The target is a minor tail protein from an unclassified Caudoviricetes virus.

Target sequence, possibly a single domain: MNNATVTTKSASELVEGDVIIVPQTNIRAEVLLFWPAMTAPETHLEVAAVGPRGGRFALRLELTEELTVLS

Starting antibody Fv, numbered sequentially along each chain: VH: EVQLVESGGGLVKPGGSLRLSCAASGFTLDNAWTNWVRQAPGKGLEWVGRIIGFGPGSPTDYAAPVKGRFTISRDDSKNTLYLQMNSLKSEDTAVYYCTTEKEDLDDGPLIDYWGQGTLVTVSS VL: QSVLTQPPSVSGAPGQRVTISCTGSSSNILGRHYLYWYQQLPGTAPKLIIYGSSYRPSGVPDRFSASKSGPSASLAITGLQAEDEADYYCQSDGPSSPFALVFGTGTKVTVL

A model of the two together, with the target as the first chain:
């Protein structure tokens, strides 16, 4: 049996609609929007996300952060 | 305990300006999505705008009737959300609520808070 | 701009079941988006009673339930009680998610 497609990408490679595992958690989140962090635009990304029950929140990620992506 | 408290409402003439504040206590805004929602007397709820995420420079969006006239900002060091309202019109008369929502990443309940509201009256 | 349409009022006797519909002016609003329901008791700020289309926050009685099917959603209140007399609003994200919130037109629930 194959597992569902699970890949890895850096935060710099995110696109809208990606489903990721929030770092250091087991929570799935769908990426809605992202932008360079104003306090550190060359190294960090801020991401608008929605959780599995429709809760909305934001993440701050280093651009080099390796993310688990679900397809 | 947990509170959002709006202030800065009042009577203003058309074309005038007001700045509303929404002070949070008992929790931190941090990564919460924060909104302004208004309700004209006897009418339903109308979304005004939001700011997503971590204070200055975070994306904002606005309802069409207020775009270009209203500006939302946050000062996370003061745990406070602001609404700058310029070029006010009579149709802006309403109670203005600030709201915040936050997913609990430890699989807890969704956090949803509303302030008590502050009245803005735009009248000659 | 997108509209979520609700009946202006519904009523029921204590103990009865009432439902409140919420219909998008565009199927894309309801078909892809989570829905939220708010209760507003007279003279008070709104309170969230349903999120993620069907989940209840802590402290909300299980006699409140909600469902979503295609372009339509509904809130049901069973075992209607006097304290349920309030205005109820559905809410969704706007067409350009997550940029805008759209509130429904509101429904007054009257307990007879």
């Amino acid at each position: 049996m194959n597992n569902a497609t699970v890949t890895t990408k850096s935060a710099s490679e995110l696109v809208e609609g990606d489903v990721i595992i929030v770092p250091q958690t087991n929570i799935r989140a769908e990426v809605l929007l992202f932008w360079p962090a104003m306090t550190a635009p060359e190294t960090h990304l801020e991401v608008a996300a929605v959780g599995p029950r429709g809760g909305r929140f934001a993440l701050r990620l280093e651009l080099t952060e390796e993310l688990t992506v679900l397809s | 305990e947990v509170q959002l408290v709006e202030s800065g409402g009042g009577l203003v003439k058309p074309g005038g300006s007001l700045r509303l504040s929404c002070a949070a206590s008992g929790f931190t805004l941090d990564n919460a999505w924060t909104n302004w929602v208004r309700q004209a007397p006897g009418k339903g709820l109308e979304w005004v705008g939001r700011i997503i995420g971590f204070g200055p420079g975070s994306p904002t969006d606005y309802a069409a009737p207020v775009k270009g006239r209203f500006t939302i900002s946050r000062d996370d060091s003061k745990n406070t959300l602001y609404l700058q309202m310029n070029s006010l019109k009579s149709e802006d008369t309403a109670v203005y609520y600030c709201t915040t929502e936050k997913e609990d990443l430890d699989d807890g309940p969704l956090i949803d808070y509303w302030g008590q509201g502050t009245l803005v009256t735009v009248s000659s | 701009q997108s509209v979520l349409t609700q009946p202006p009022s519904v009523s029921g006797a204590p103990g009865q079941r009432v439902t409140i519909s919420c219909t998008g002016s565009s199927s894309n609003i309801l078909g892809r988006h989570y829905l939220y329901w708010y209760q507003q008791l007279p003279g008070t700020a709104p309170k969230l009673i349903i999120y993620g289309s069907s989940y209840r926050p802590s402290g909300v009685p299980d006699r409140f339930s909600a469902s979503k099917s295609g372009p339509s959603a509904s809130l049901a209140i069973t075992g209607l009680q006097a304290e349920d007399e309030a205005d109820y609003y559905c809410q969704s994200d706007g067409p350009s998610s997550p940029f805008a919130l759209v509130f429904g037109t509101g429904t007054k629930v009257t307990v007879l």

Every structure and effect on binding here comes from computation, not experiment.

Is the heavy-chain Ser58→Asn + Leu110→Glu variant predicted to hold onto the target as well as the starting design? No, less well. Ser58 in CDR-H2 grazes target Trp35 and Glu46, and Leu110 in CDR-H3 grazes target Gly55. The variant has no reliable pose, so its contacts cannot explain the drop. The start remains the baseline.

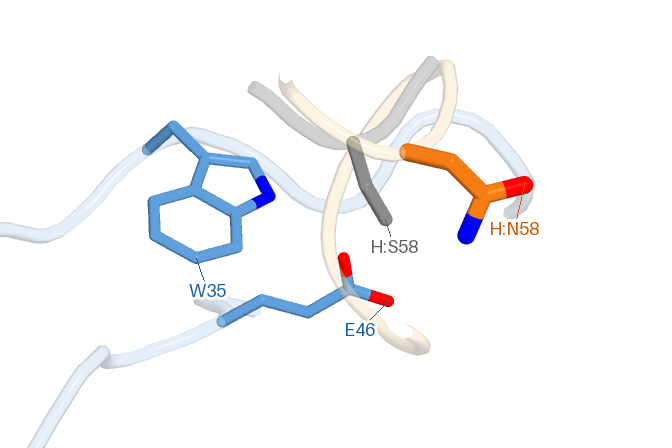
Heavy-chain Ser58→Asn, overlaid on the earlier pose near target Trp35 and Glu46, with the old side chain gray, the new one orange and target residues blue. Dashes in these pictures mark polar contacts in a single prediction; a bond that most other predictions lack is treated as absent in the text.

Is heavy-chain Leu105→Met predicted to make the better binder? No, a comparable one. In CDR-H3, leucine rests on target Ile27 and Phe57, while methionine reaches Val22 and Phe57. Either greasy side chain seems to suit this nonpolar patch, and the baseline stays.

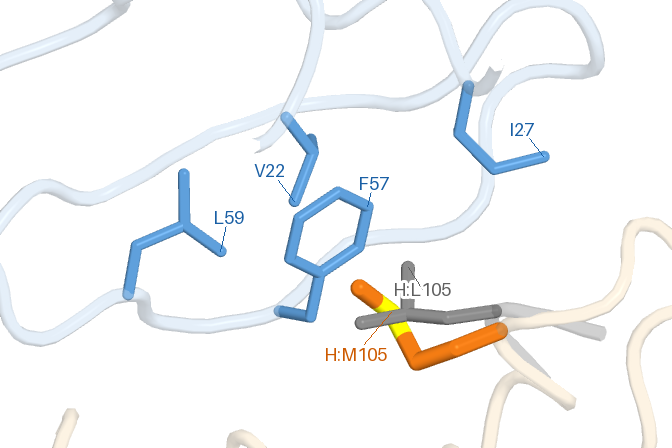
Heavy-chain Leu105→Met with target Val22, Ile27, Phe57 and Leu59.

Does heavy-chain Ile52→Val weaken predicted binding? No, it strengthens it. Isoleucine in CDR-H2 presses against target Trp35 and Ala48. The shorter valine only brushes them, while light-chain Phe99 gains contact with target Ala48. Trimming the side chain may let its neighbours settle more comfortably. This variant becomes the baseline.

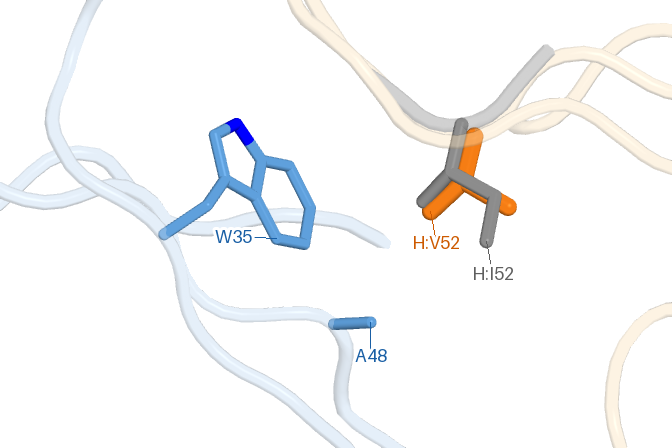
Heavy-chain Ile52→Val with target Trp35 and Ala48.

What does heavy-chain Asp30→Ser do to the modelled strength of the complex? It weakens it. Neither residue steadily touches the target, but neighbouring Asn31 loses its packing on target Ala58 and a hydrogen bond to that residue's backbone. Asp30 may help position CDR-H1, and it stays.

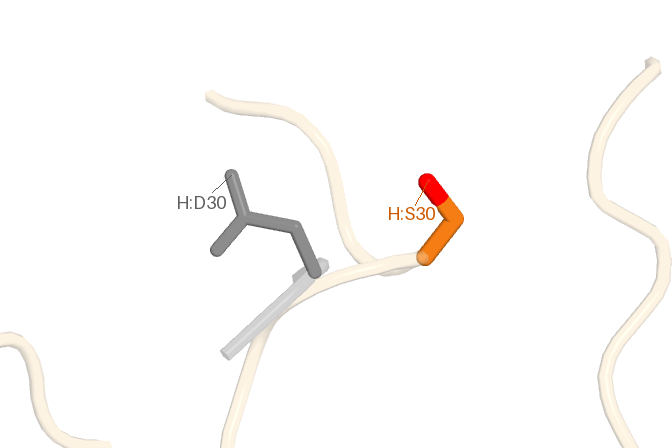
Heavy-chain Asp30→Ser, with no target residue close enough to draw.

Would heavy-chain Asn31→Lys + Leu105→Val be expected to bind any differently from the baseline? Yes, more weakly. Lys31 gives up asparagine's hydrogen bonds to target Ala58 and hardly reaches it, while Val105 falls away from target Ile27 and Phe57. Either loss could be responsible, and neither edit is kept.

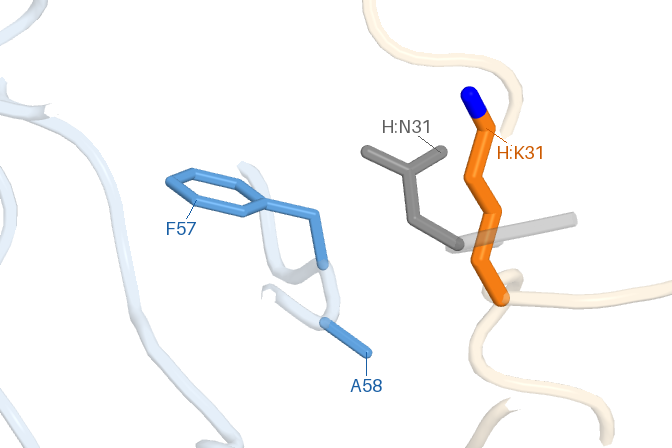
Heavy-chain Asn31→Lys with target Phe57 and Ala58.

With heavy-chain Pro109→Ser, does the modelled grip hold up? Yes, just as well. This CDR-H3 proline has no steady target contact, and serine merely skims target Arg53. Heavy-chain Gly108 loses its backbone hydrogen bond to that arginine at no evident net cost. The baseline is unchanged.

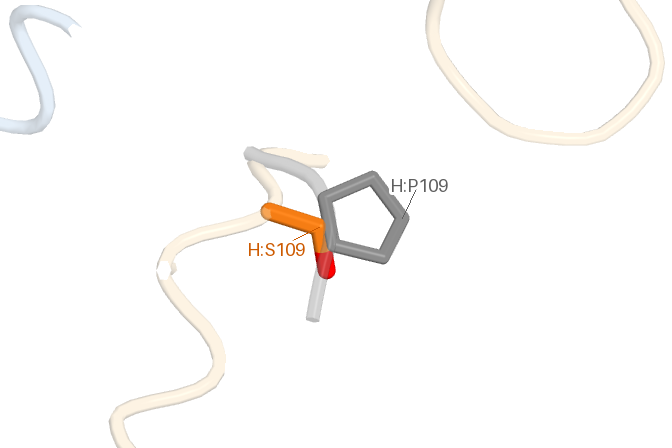
Heavy-chain Pro109→Ser, with no target residue within drawing range.

Is the heavy-chain Gly53→Ser + light-chain Tyr55→Ser variant predicted to be the better binder? No, worse. Gly53 in CDR-H2 lightly touches target Ala58, and Tyr55 in CDR-L2 lies against target Arg53. Neither serine makes steady contact. Removing an aromatic ring from beside arginine is a plausible cost, but so is restricting a flexible glycine. Both edits are dropped.

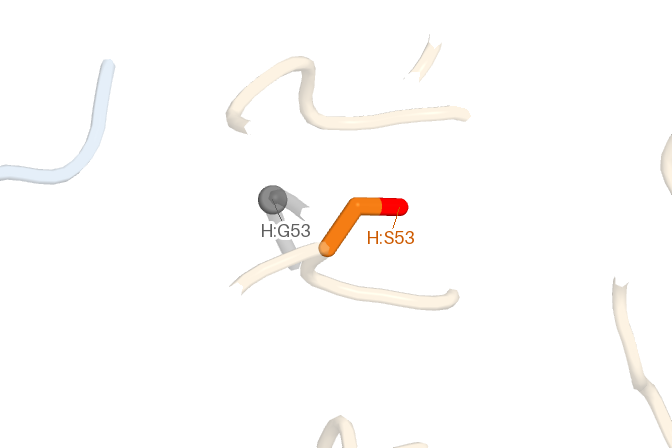
Heavy-chain Gly53→Ser, with the old binder overlaid on the new pose and no target residue near enough to show.

Does heavy-chain Asn31→Phe weaken binding in the model? Yes, it does. The backbone-to-backbone hydrogen bond with target Ala58 survives, but the side-chain hydrogen bond and packing disappear, as does heavy-chain Leu105's contact with target Ile27. Together with the lysine variant, this suggests that a compact amide suits the target's exposed backbone here. Asn31 stays.

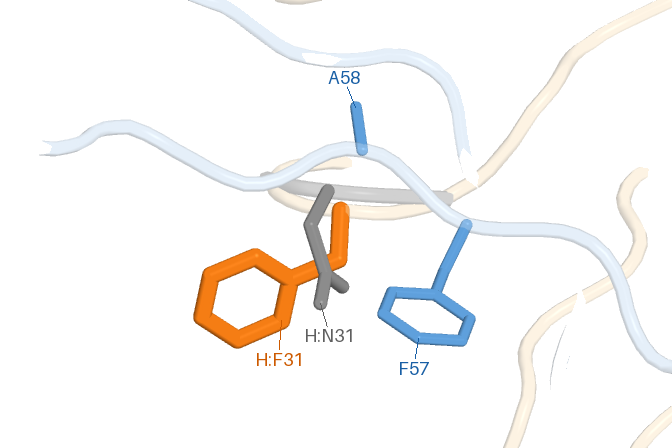
Heavy-chain Asn31→Phe with target Phe57 and Ala58.

What does light-chain Tyr34→Asp + Asp93→Gln do to the predicted strength of the complex? It weakens it. Tyr34 in CDR-L1 covers target Val50, Arg53 and Gly54 and hydrogen-bonds to the backbone of Pro52, whereas aspartate only grazes Gly54. In CDR-L3, neutral Gln93 forfeits the salt bridge to target Arg56. Both losses probably matter, though this step cannot separate them, and the baseline stands.

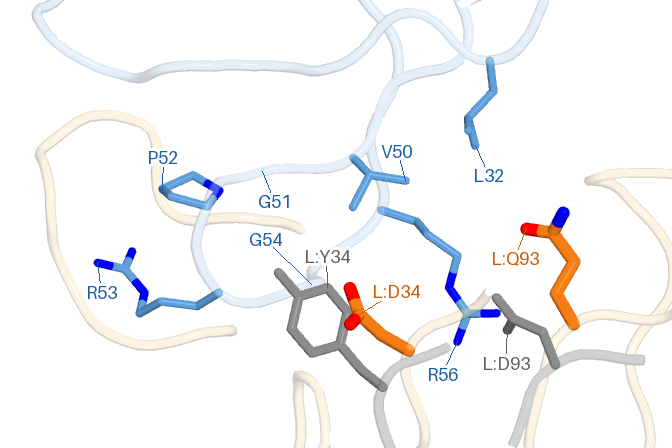
Light-chain Tyr34→Asp + Asp93→Gln with target Leu32, Val50 through Gly54, and Arg56.

Would light-chain Pro98→Tyr leave predicted binding any different? No, essentially the same. Tyrosine turns a glancing CDR-L3 contact with target Leu32 into real packing, yet the added surface brings no evident benefit. Proline stays.

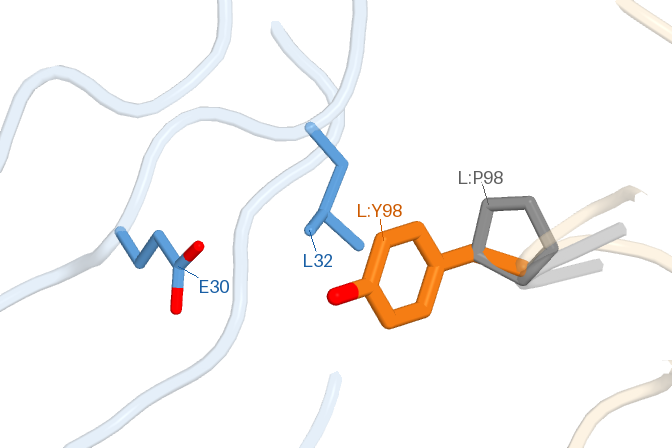
Light-chain Pro98→Tyr with target Glu30 and Leu32.

Is the heavy-chain Val52→Phe + Ser58→Trp variant expected to hold on as well as before? No, less well. Phe52 reaches target Leu33 and Trp35, and Trp58 meets target Met38, but the pose shifts. Heavy-chain Asn31 loses its hydrogen bonds to target Ala58, and heavy-chain Trp33 leaves target Leu32. The added bulk in CDR-H2 seems to buy new contacts at the expense of established ones, and it is not kept.

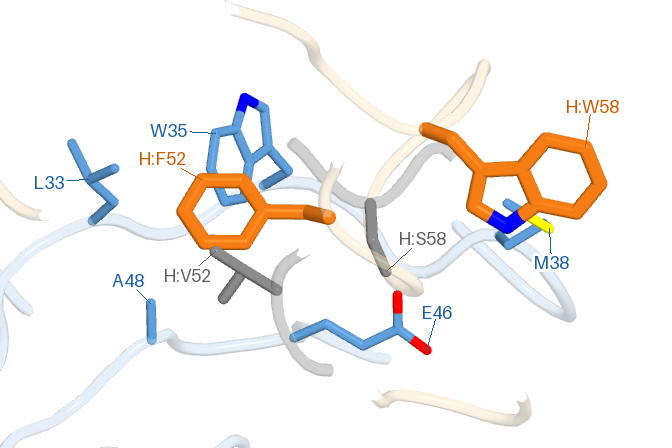
Heavy-chain Val52→Phe + Ser58→Trp with target Leu33, Trp35, Met38, Glu46 and Ala48.

Is heavy-chain Pro56→Phe predicted to give the better binder? No, a comparable one. Phenylalanine settles against target Met38, which proline only brushes. This target loop seems to accept a ring without rewarding it, so the baseline stays.

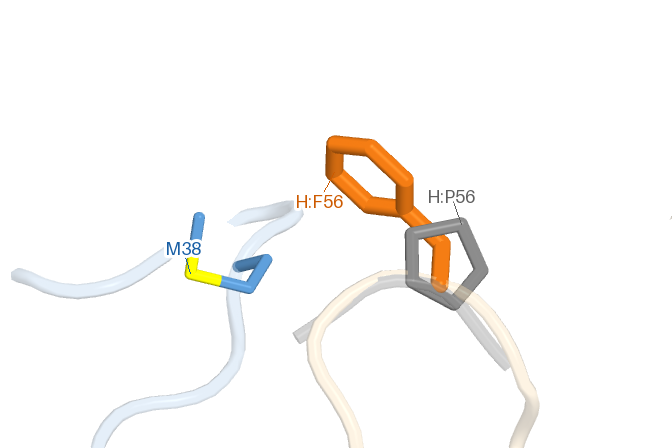
Heavy-chain Pro56→Phe with target Met38.

Does heavy-chain Pro59→Trp weaken computed binding? Yes, it does. Both residues sit against target Leu33 and Trp35, so the larger ring finds no new partner. Meanwhile heavy-chain Asn31 and Gly108 lose hydrogen bonds to target Ala58 and Arg53, respectively. Extra bulk or the loss of proline's rigidity may unsettle the fit. Pro59 is retained.

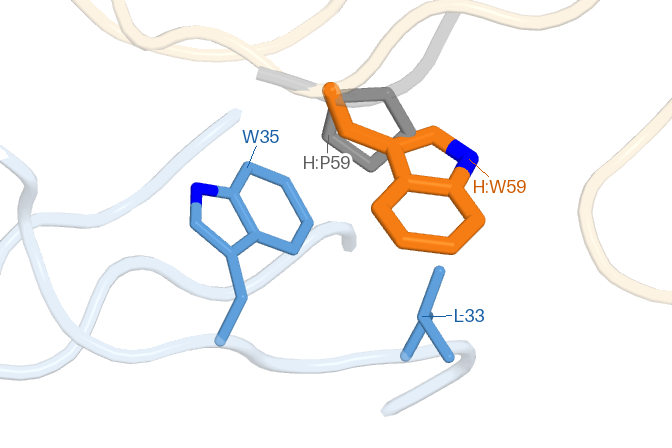
Heavy-chain Pro59→Trp with target Leu33 and Trp35.

What does heavy-chain Glu103→Met + Pro109→Ser do to the modelled complex? It strengthens it. Glu103 in CDR-H3 forms a salt bridge with target Arg53, hydrogen-bonds to the backbone of Gly55, and lies against Gly55 and Phe57. Methionine gives up the polar bonds but keeps the packing and extends it to target Gly51. Ser109 again just skims target Arg53.

Since Pro109→Ser alone makes little difference, methionine is the likely source of the gain. A nonpolar side chain may suit this flat glycine and phenylalanine surface better than a charge that must shed water. Both edits enter the baseline.

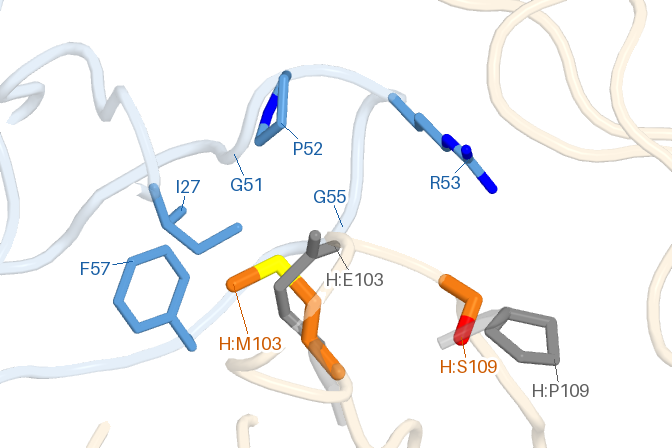
Heavy-chain Glu103→Met + Pro109→Ser with target Ile27, Gly51, Pro52, Arg53, Gly55 and Phe57.

Would heavy-chain Ser109→Asn + light-chain Tyr55→Pro be predicted to bind any differently? Yes, more weakly. Asn109 gains a hydrogen bond to target Arg53, and Pro55 still touches that arginine, so the contacts do not explain the drop. Both variants lacking light-chain Tyr55 fare worse, hinting that its ring matters, though each carries a second edit. The baseline stands.

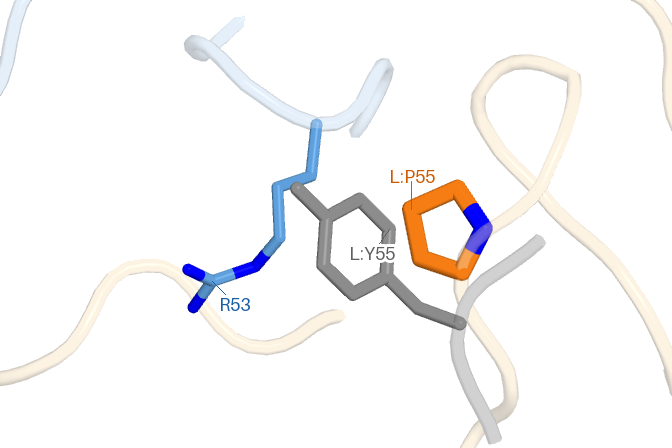
Light-chain Tyr55→Pro with target Arg53.

Does the heavy-chain Arg50→Glu + Ser58→His variant keep its predicted hold? No, it holds on less well. Glu50 removes a like charge from beside target Arg56 but makes no steady contact of its own. His58 grazes target Met38 instead of Trp35 and Glu46. Heavy-chain Trp33 also loses its hydrogen bond to the backbone of target Phe57. Arg50 may support the local structure despite its charge, or position 58 may need to stay small. Neither edit is kept.

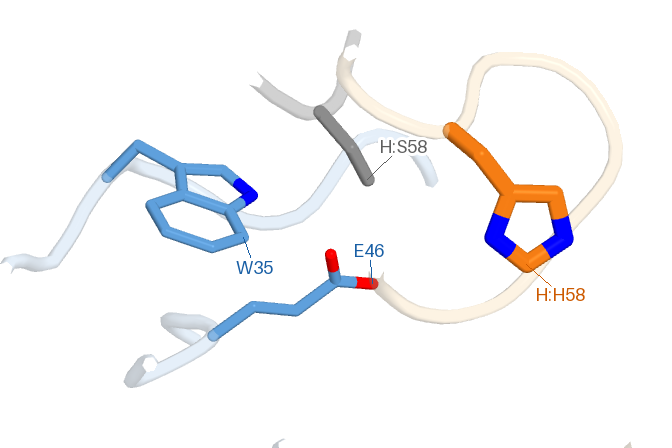
Heavy-chain Ser58→His with target Trp35 and Glu46.

Is the light-chain Leu35→Val + Phe99→Leu variant predicted to be the better binder? Yes, better. Position 35 in CDR-L1 has no steady target contact either way. In CDR-L3, Leu99 keeps phenylalanine's contact with target Leu33 but lets go of Ala48. Smaller side chains may ease the fit, though no new contact explains the gain and neither edit is tested alone. Both join the baseline.

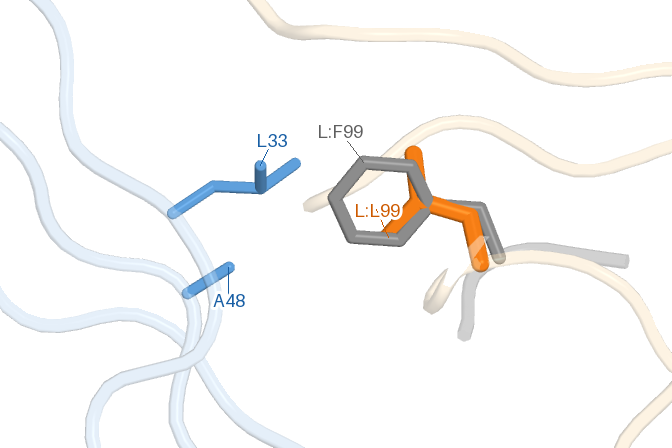
Light-chain Phe99→Leu with target Leu33 and Ala48.

Does light-chain Pro57→Ala weaken predicted binding? No, binding looks unaffected. Neither residue at this CDR-L2 position steadily touches the target, which fits the lack of effect. The baseline stays.

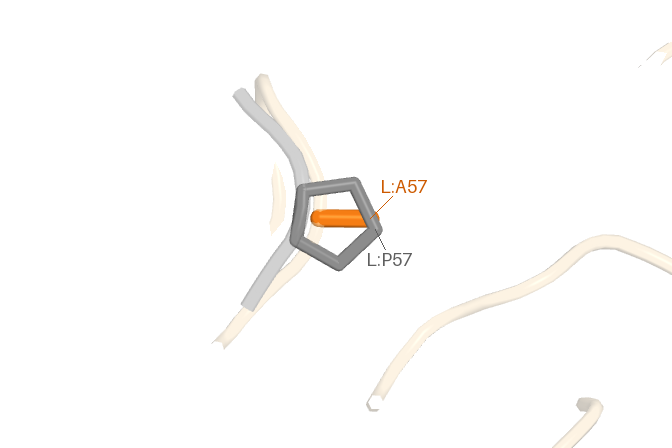
Light-chain Pro57→Ala, with no target residue close enough to draw.

The best design overall carries heavy-chain Ile52→Val + Glu103→Met + Pro109→Ser and light-chain Leu35→Val + Phe99→Leu. It is predicted to bind far better than the start, with moderate confidence in the modelled interface.

Its sequence is: VH: EVQLVESGGGLVKPGGSLRLSCAASGFTLDNAWTNWVRQAPGKGLEWVGRIVGFGPGSPTDYAAPVKGRFTISRDDSKNTLYLQMNSLKSEDTAVYYCTTEKMDLDDGSLIDYWGQGTLVTVSS VL: QSVLTQPPSVSGAPGQRVTISCTGSSSNILGRHYVYWYQQLPGTAPKLIIYGSSYRPSGVPDRFSASKSGPSASLAITGLQAEDEADYYCQSDGPSSPLALVFGTGTKVTVL

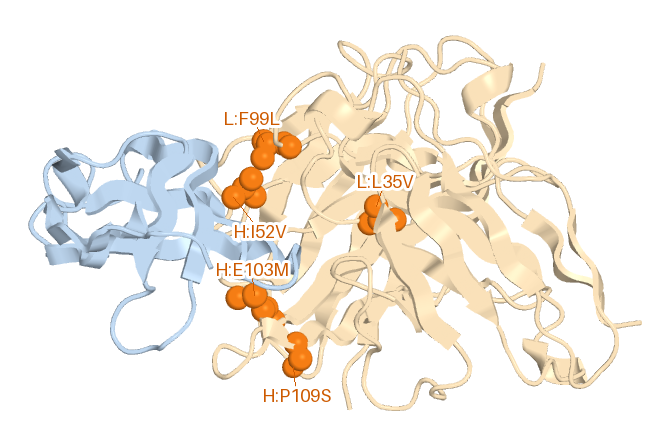
The final complex, with the target pale blue, the binder pale orange and side chains that differ from the start as orange spheres.

So what does this target want from a binder? The predictions favor hydrogen bonds to the exposed backbone of target Phe57 and Ala58, supplied by heavy-chain Trp33 and Asn31, with Asp30 kept alongside. Around target Arg53 and Gly54, they favor keeping light-chain tyrosines 34, 36, 51 and 55, and opposite target Arg56, the negative charge of light-chain Asp93. Several of these are never edited and are supported only by their contacts, as is heavy-chain Phe54, which spans target Glu46 and Ala58 through Arg60.

Elsewhere, the predictions favor modest nonpolar side chains: heavy-chain Met103 on target Gly55 and Phe57, and heavy-chain Val52 and Pro59 with light-chain Leu99 on the patch formed by target Leu33, Trp35 and Ala48. They argue against crowding that patch with large rings, replacing heavy-chain Asn31, or enlarging heavy-chain Ser58, although that serine is only ever changed alongside another edit. Extra packing on target Leu32 or Met38 brings little predicted benefit.